# Tuning a minibinder against a DUF2283 domain-containing protein

Target, a DUF2283 domain-containing protein: MQKQEFYIEQIIALVREQEPERLDVIEKLEKSEKKKWIRQPYIYFVEAENPNQEDSEWQFDENIVLECETEGTIVLDILKDGRIGGIEFVSLL

Starting binder: NLEAIIREMAQSPSWYARRHGPLIETLLEKRSRTSSPARRARIDALIQKLVDIFRRAEAQAQQ

Folding the sequences together gives this model.
């Protein structure tokens, strides 16, 4: 039976396994108020109507690319202010 | 050719297209750091998927 929800702990586990040096990212994920969500292609952690525009708080800094055996490629967007901007589940695009 | 597509994505009015350009650049960097044929193939397929999504969106806008 296909899961309908994702849990933040699944993402944390992938980061610990595949990007163990990124303790800064793990800490932010552990402190996140978003703990679970309905299965969907993209989860915004920071909502902005004008991402990457001059006056937006959503200012892209880097991607962290994770490989999940069951869900395929998962991408974390990290913002210039260090927040998690969102998470993309590429298999659902 | 891929560099041109990344530039097109960067200039797109679509937020989503503008996000995928930097993602493709990240994937190319990861590709350059692995010698695993299987990992390189997965990265190539992912990049192609992102390009296909972009091209489909452009085609729909021009109906």
């Amino acid at each position: 039976m296909q899961k309908q929800e994702f849990y933040i702990e699944q993402i944390i586990a992938l980061v610990r396994e595949q990007e163990p040096e990124r303790l800064d990212v793990i800490e932010k994920l552990e402190k996140s108020e978003k703990k679970k969500w309905i299965r969907q292609p993209y989860i915004y952690f920071v909502e902005a109507e004008n991402p990457n525009q001059e006056d937006s708080e959503w200012q892209f800094d880097e991607n962290i690319v994770l490989e999940c055996e069951t869900e395929g490629t998962i991408v974390l967007d990290i913002l210039k202010d260090g927040r998690i901007g969102g998470i993309e589940f590429v298999s659902l695009l | 050719n891929l560099e041109a597509i990344i530039r097109e994505m960067a200039q797109s009015p679509s937020w989503y297209a503008r996000r995928h350009g930097p993602l493709i650049e990240t994937l190319l960097e990861k590709r350059s750091r692995t010698s695993s044929p299987a990992r390189r193939a997965r990265i190539d397929a992912l990049i192609q998927k992102l390009v296909d999504i972009f091209r489909r969106a452009e085609a729909q806008a021009q109906q």

Every structure and shift in binding described here is computed rather than measured.

## Round 1

Does R19V+L23K bind the target more tightly than the starting binder, our first parent?

Prediction: No, binding is weaker. In the parent, Arg19 rests on target Tyr42 and forms salt bridges with target Asp77 and Glu88, while binder Leu23 lies against target Asn63 and Val75. The variant cannot be placed reliably. Removing a paired charge and adding one beside a valine could each be costly.

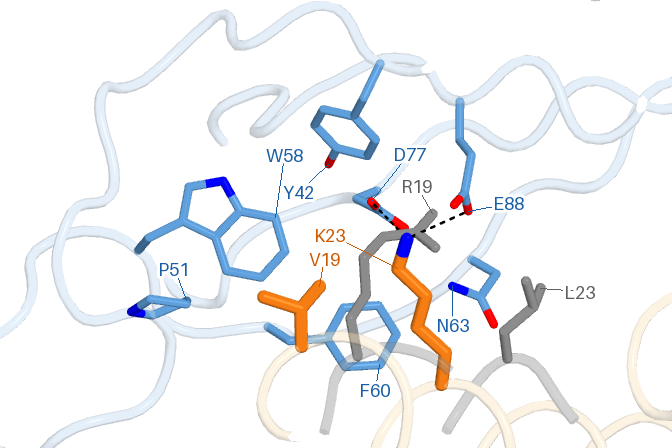
R19V+L23K near target Tyr42, Asn63, Asp77 and Glu88, with old side chains gray, new ones orange and target residues blue. Only one of the repeated predictions is pictured each time, with dashes for its possible hydrogen bonds; a bond that most other predictions lack is treated as absent in the text.

## Round 2

What binding outcome would you expect from K30E+R42H?

Prediction: Likely improved, making this the new parent. Binder position 30 gives up its salt bridge to target Glu19 and its contact with target Val65. However, binder His42 hydrogen-bonds to target Glu67 and Thr73, where arginine had no lasting partner, and binder Arg39 gains a salt bridge to that glutamate. These gains may outweigh the losses.

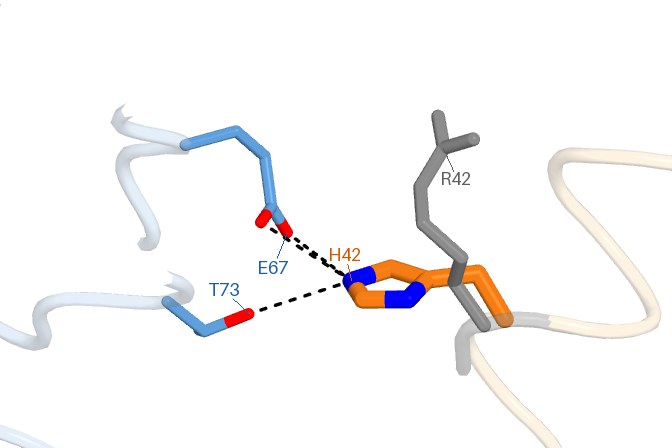
R42H with target Glu67 and Thr73.

## Round 3

Would you keep or drop R18Q+H20Q+T34S+L46V?

Prediction: Drop it; binding suffers badly. No dependable complex emerges. The parent's Arg18 only grazes the target and its Thr34 has no stable contact, so suspicion falls on binder His20, which hydrogen-bonds to target Glu88, and binder Leu46, which rests on target Thr73.

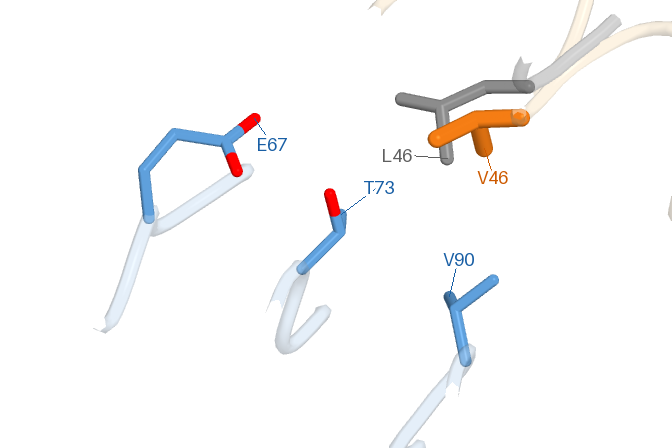
L46V with target Glu67, Thr73 and Val90.

## Round 4

How does R19H+L23K+H42N+L46I affect the bound state?

Prediction: It is strongly destabilised. Binder His19 settles among target Tyr42, Tyr44, Pro51 and Trp58, while binder Lys23 takes over the salt bridges to target Asp77 and Glu88. Binder Asn42 bonds to target Glu67 but not Thr73, and binder Ile46 adds contact with target Val65 and Val90. Elsewhere, binder Trp15 and Thr26 let go of target Tyr42 and Asn63, respectively. The rearrangement apparently costs more than it recovers.

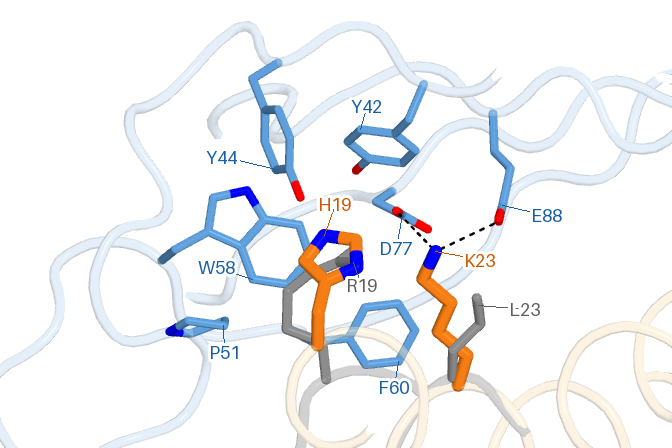
R19H+L23K near target Tyr42, Trp58, Asp77 and Glu88, with the parent overlaid on the new pose.

## Round 5

Does R18Q alone bind more tightly than the parent?

Prediction: Yes, and it becomes the parent. On the binder's second helix, Arg18 only brushed the target loop from Pro51 to Gln53. Glutamine sits against target Pro51 and hydrogen-bonds to target Asn52, suggesting that a shorter, neutral amide suits this loop, although binder Leu23 loses its packing against target Asn63.

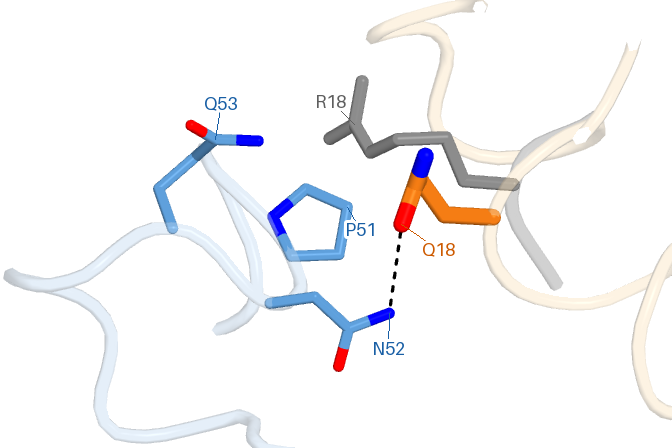
R18Q with target Pro51, Asn52 and Gln53.

## Round 6

What should H20Q alone do to binding?

Prediction: Likely much impaired. Binder His20 both leans on and hydrogen-bonds to target Glu88, and the variant has no trustworthy placement. Glutamine can also donate a hydrogen bond, but in this parent it may not reproduce the ring's fit.

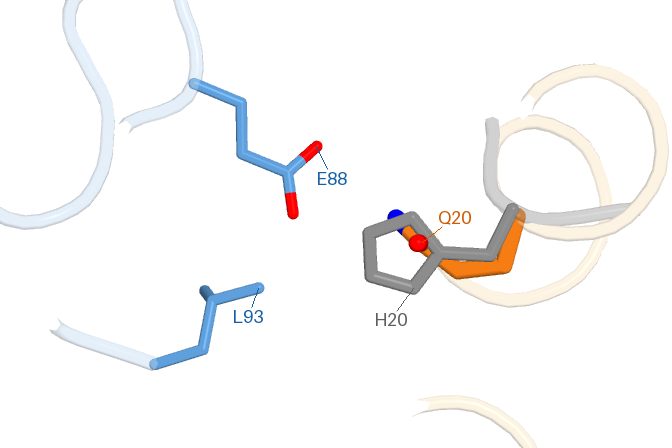
H20Q with target Glu88 and Leu93.

## Round 7

Would you keep or drop R39S+H42Y?

Prediction: Drop it; binding falls sharply. Both changes sit on the binder's third helix, which holds target Glu67 and Thr73. The new geometry is uncertain, but serine cannot form arginine's salt bridge, and tyrosine may be too long to reproduce histidine's hydrogen bonds.

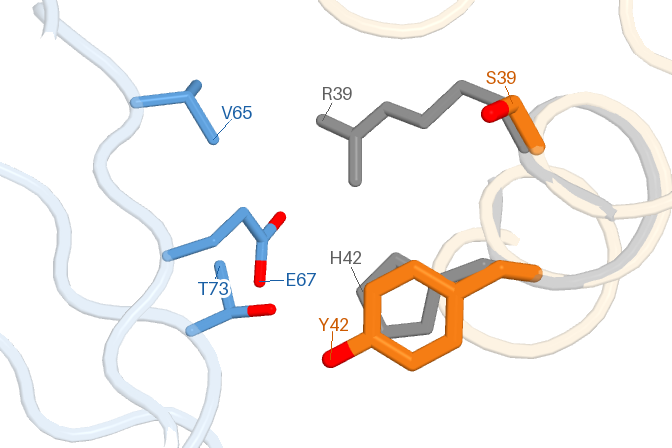
R39S+H42Y laid onto the parent's pose, with target Val65, Glu67 and Thr73.

## Round 8

How would you characterise the bound state after R19G+R39M+K49R+I53F?

Prediction: Greatly destabilised, with no clear docking arrangement. Binder positions 19 and 39 lose the charges that paired with target Glu88 and Glu67. The parent's Lys49 bonds to the backbone of target Val90, and its Ile53 meets target Leu93, so larger replacements might crowd that end. No single change can be blamed.

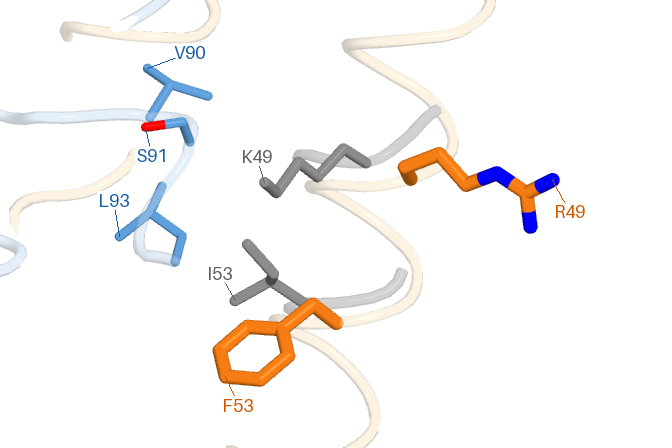
K49R+I53F laid onto the parent's pose, with target Val90, Ser91 and Leu93.

## Round 9

Does H20M+L23F+L27V+I53L tighten binding?

Prediction: No, binding is far weaker, and the complex is unresolved. Methionine cannot replace binder His20's hydrogen bond to target Glu88. The other changes stay hydrophobic but reshape side chains that met target Val75, Val65 and Leu93, so shape may matter too.

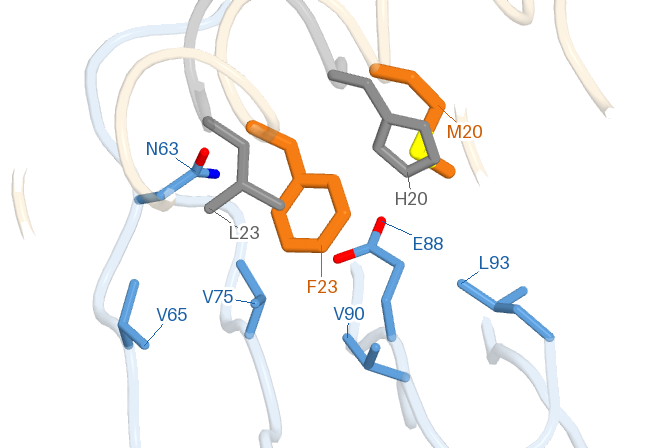
H20M+L23F with target Asn63, Val75 and Glu88.

## Round 10

What outcome do you expect from Q18Y+L27I+K49N+I53E?

Prediction: Binding is likely severely impaired. The binder docks differently: its Tyr18 loses the target loop, and its Ile27 leaves target Val65 to skim Leu93. Binder Asn49 moves to target Phe60, Asp61 and Asn63, while binder Glu53 lands beside target Glu62, where like charges may repel.

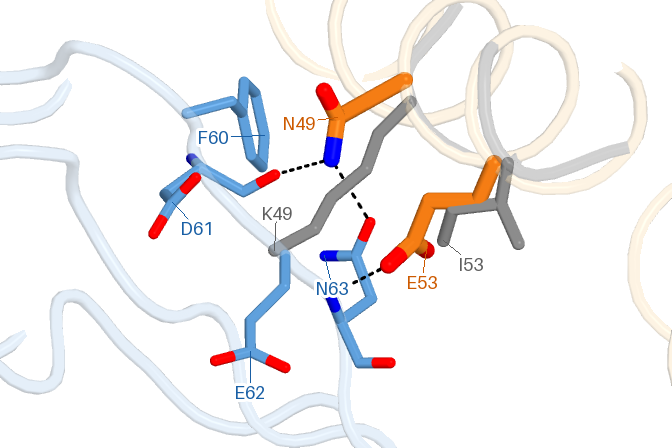
K49N+I53E near target Phe60, Asp61, Glu62 and Asn63, with the parent overlaid on the new pose.

## Round 11

Would you keep or drop R39L?

Prediction: Drop it; binding suffers greatly. No convincing complex forms. Leucine offers hydrophobic bulk but no charge, suggesting that binder Arg39 matters for its salt bridge to target Glu67.

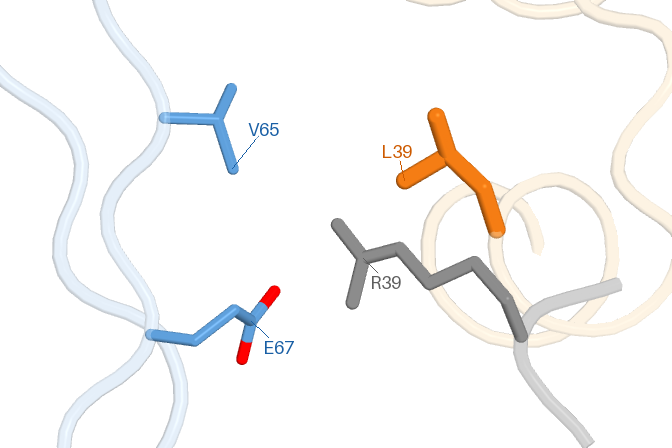
R39L with target Val65 and Glu67.

## Round 12

What does Q18S+L27V+R39N+H42F do to the bound state?

Prediction: It destabilises it severely, leaving the binder's position uncertain. Shorter side chains at binder positions 18 and 27 may fall short of target Asn52 and Val65. The other changes remove the charge and hydrogen-bonding ring that held target Glu67, a plausible cause given round 11.

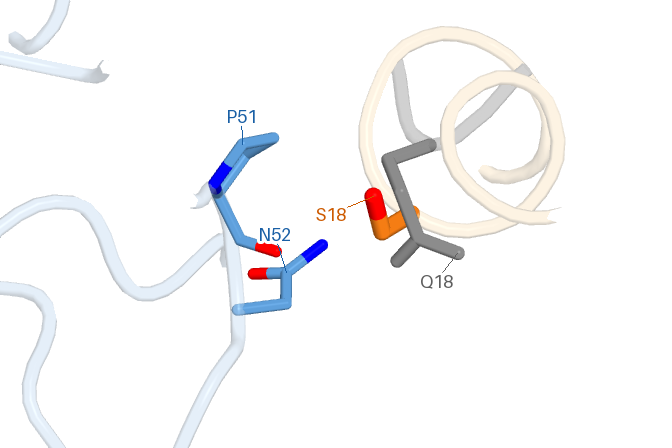
Q18S laid onto the parent's pose, with target Pro51 and Asn52.

## Round 13

Does K49N alone bind more tightly than the parent?

Prediction: No, binding is much weaker. Binder Lys49 bonded to the backbone of target Val90 and lay against Val90 and Leu93. Asparagine instead meets target Phe60 and Asn63 in a different docking arrangement. Lysine's reach may help orient the binder.

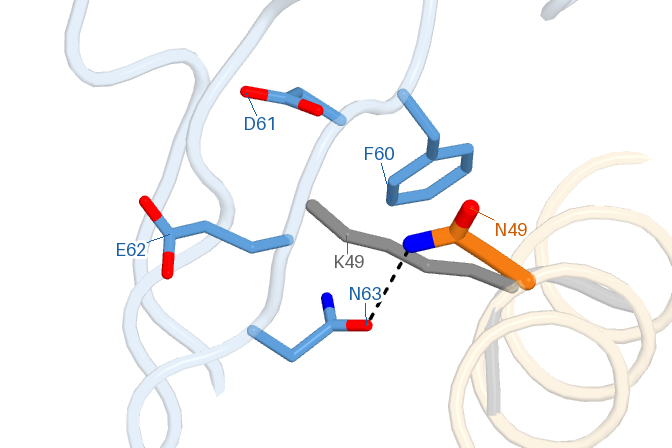
K49N near target Phe60 and Asn63, with the parent overlaid on the new pose.

## Round 14

How should R19E compare with the parent?

Prediction: Binding is likely far poorer. Binder Arg19 lies against target Tyr42 and Trp58 and pairs with target Glu88. The variant finds no reliable fit, plausibly because glutamate is repelled by target Asp77 and Glu88.

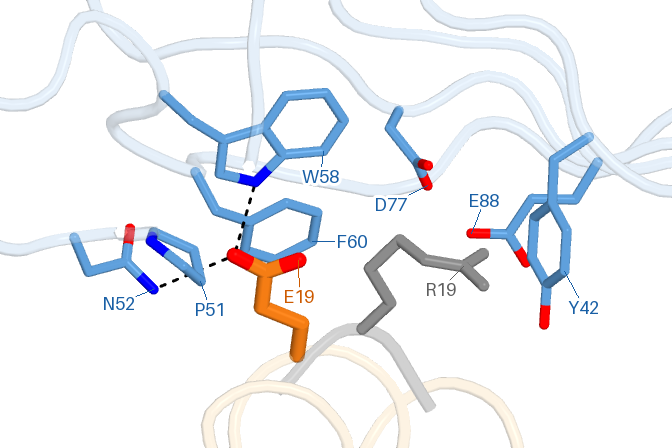
R19E with target Tyr42, Trp58, Asp77 and Glu88.

## Round 15

Would you keep or drop R19K+H20Q+P22K+I53V?

Prediction: Keep it as the new parent; binding improves. Binder Lys19 forms salt bridges with both target Asp77 and Glu88, and binder Gln20 and Tyr16 hydrogen-bond to the latter. Binder Lys22 retains proline's contact with target Phe60, binder Leu23 regains target Asn63, and binder Val53 scarcely reaches target Leu93.

H20Q alone was very damaging in round 6, so its effect appears to depend on the accompanying changes. Which of them brings the gain is unknown.

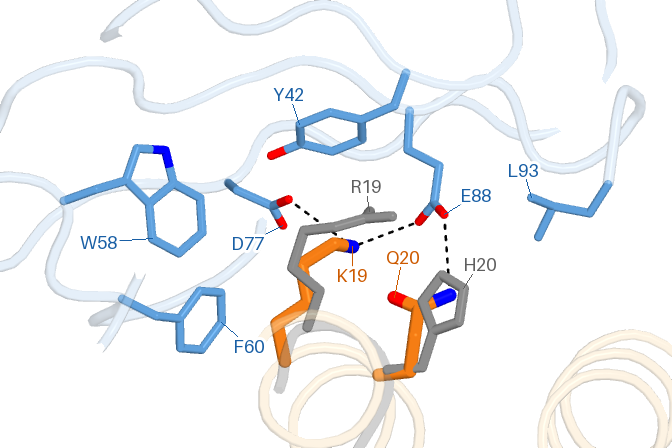
R19K+H20Q with target Tyr42, Phe60, Asp77 and Glu88.

## Round 16

How does the bound state respond to L23F+L27H+R39L+L50Y?

Prediction: It is heavily destabilised, with no credible placement. R39L again removes the salt bridge to target Glu67, which could suffice. Rings may also fit poorly where binder Leu23 and Leu27 met target Val75 and Val65, and where binder Leu50 grazed target Leu93.

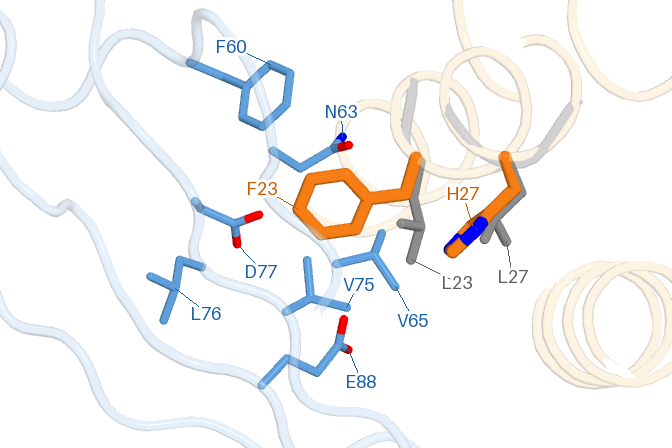
L23F+L27H laid onto the parent's pose, with target Asn63, Val65 and Val75.

## Round 17

Does K19V+K22H bind more tightly than the parent?

Prediction: No, binding is weaker. Binder Val19 touches target Trp58 but forfeits the salt bridges to target Asp77 and Glu88. Binder His22 stays on target Phe60 and adds a hydrogen bond to target Asn52. Neither this nor new contacts from binder Leu23, Leu46 and Lys49 seem to repay the lost charge.

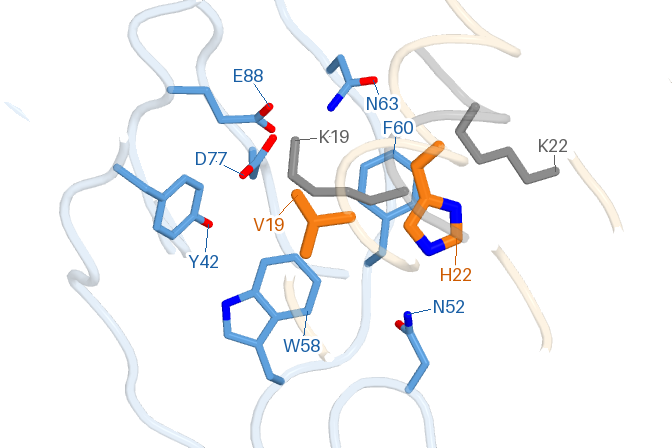
K19V+K22H with target Asn52, Trp58, Phe60, Asp77 and Glu88.

## What this target wants

The best design comes from round 15. It carries R18Q+R19K+H20Q+P22K+K30E+R42H+I53V and is predicted to bind far better than the start.

Final binder: NLEAIIREMAQSPSWYAQKQGKLIETLLEERSRTSSPARRAHIDALIQKLVDVFRRAEAQAQQ

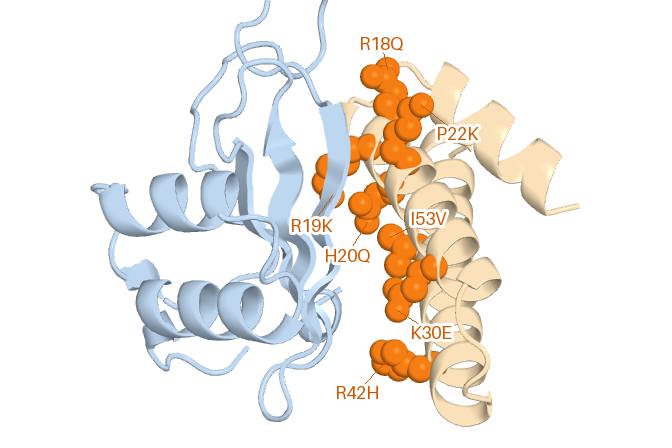
The final complex, with the target pale blue, the binder pale orange and side chains that differ from the start as orange spheres.

The predictions favor positive charges and hydrogen-bond donors facing two acidic sites. On the binder's second helix, Lys19 pairs with target Asp77 and Glu88, supported by binder Tyr16 and Gln20. On its third, Arg39 and His42 hold target Glu67. The predictions also favor glutamine at binder position 18 for target Asn52, and a long lysine at 49 for the backbone of target Val90.

Packing surrounds these polar contacts. Binder Trp15, never varied, sits among target Tyr42, Tyr44, Pro51 and Trp58. Binder Leu23, Leu27 and Leu46 cover target strand residues Val75, Val65 and Thr73. Leucine looks the safer choice there, though replacements were only tried in combination.

The predictions argue against removing the positive charge at binder positions 19 or 39, shortening Lys49 to asparagine, or introducing H20Q on its own.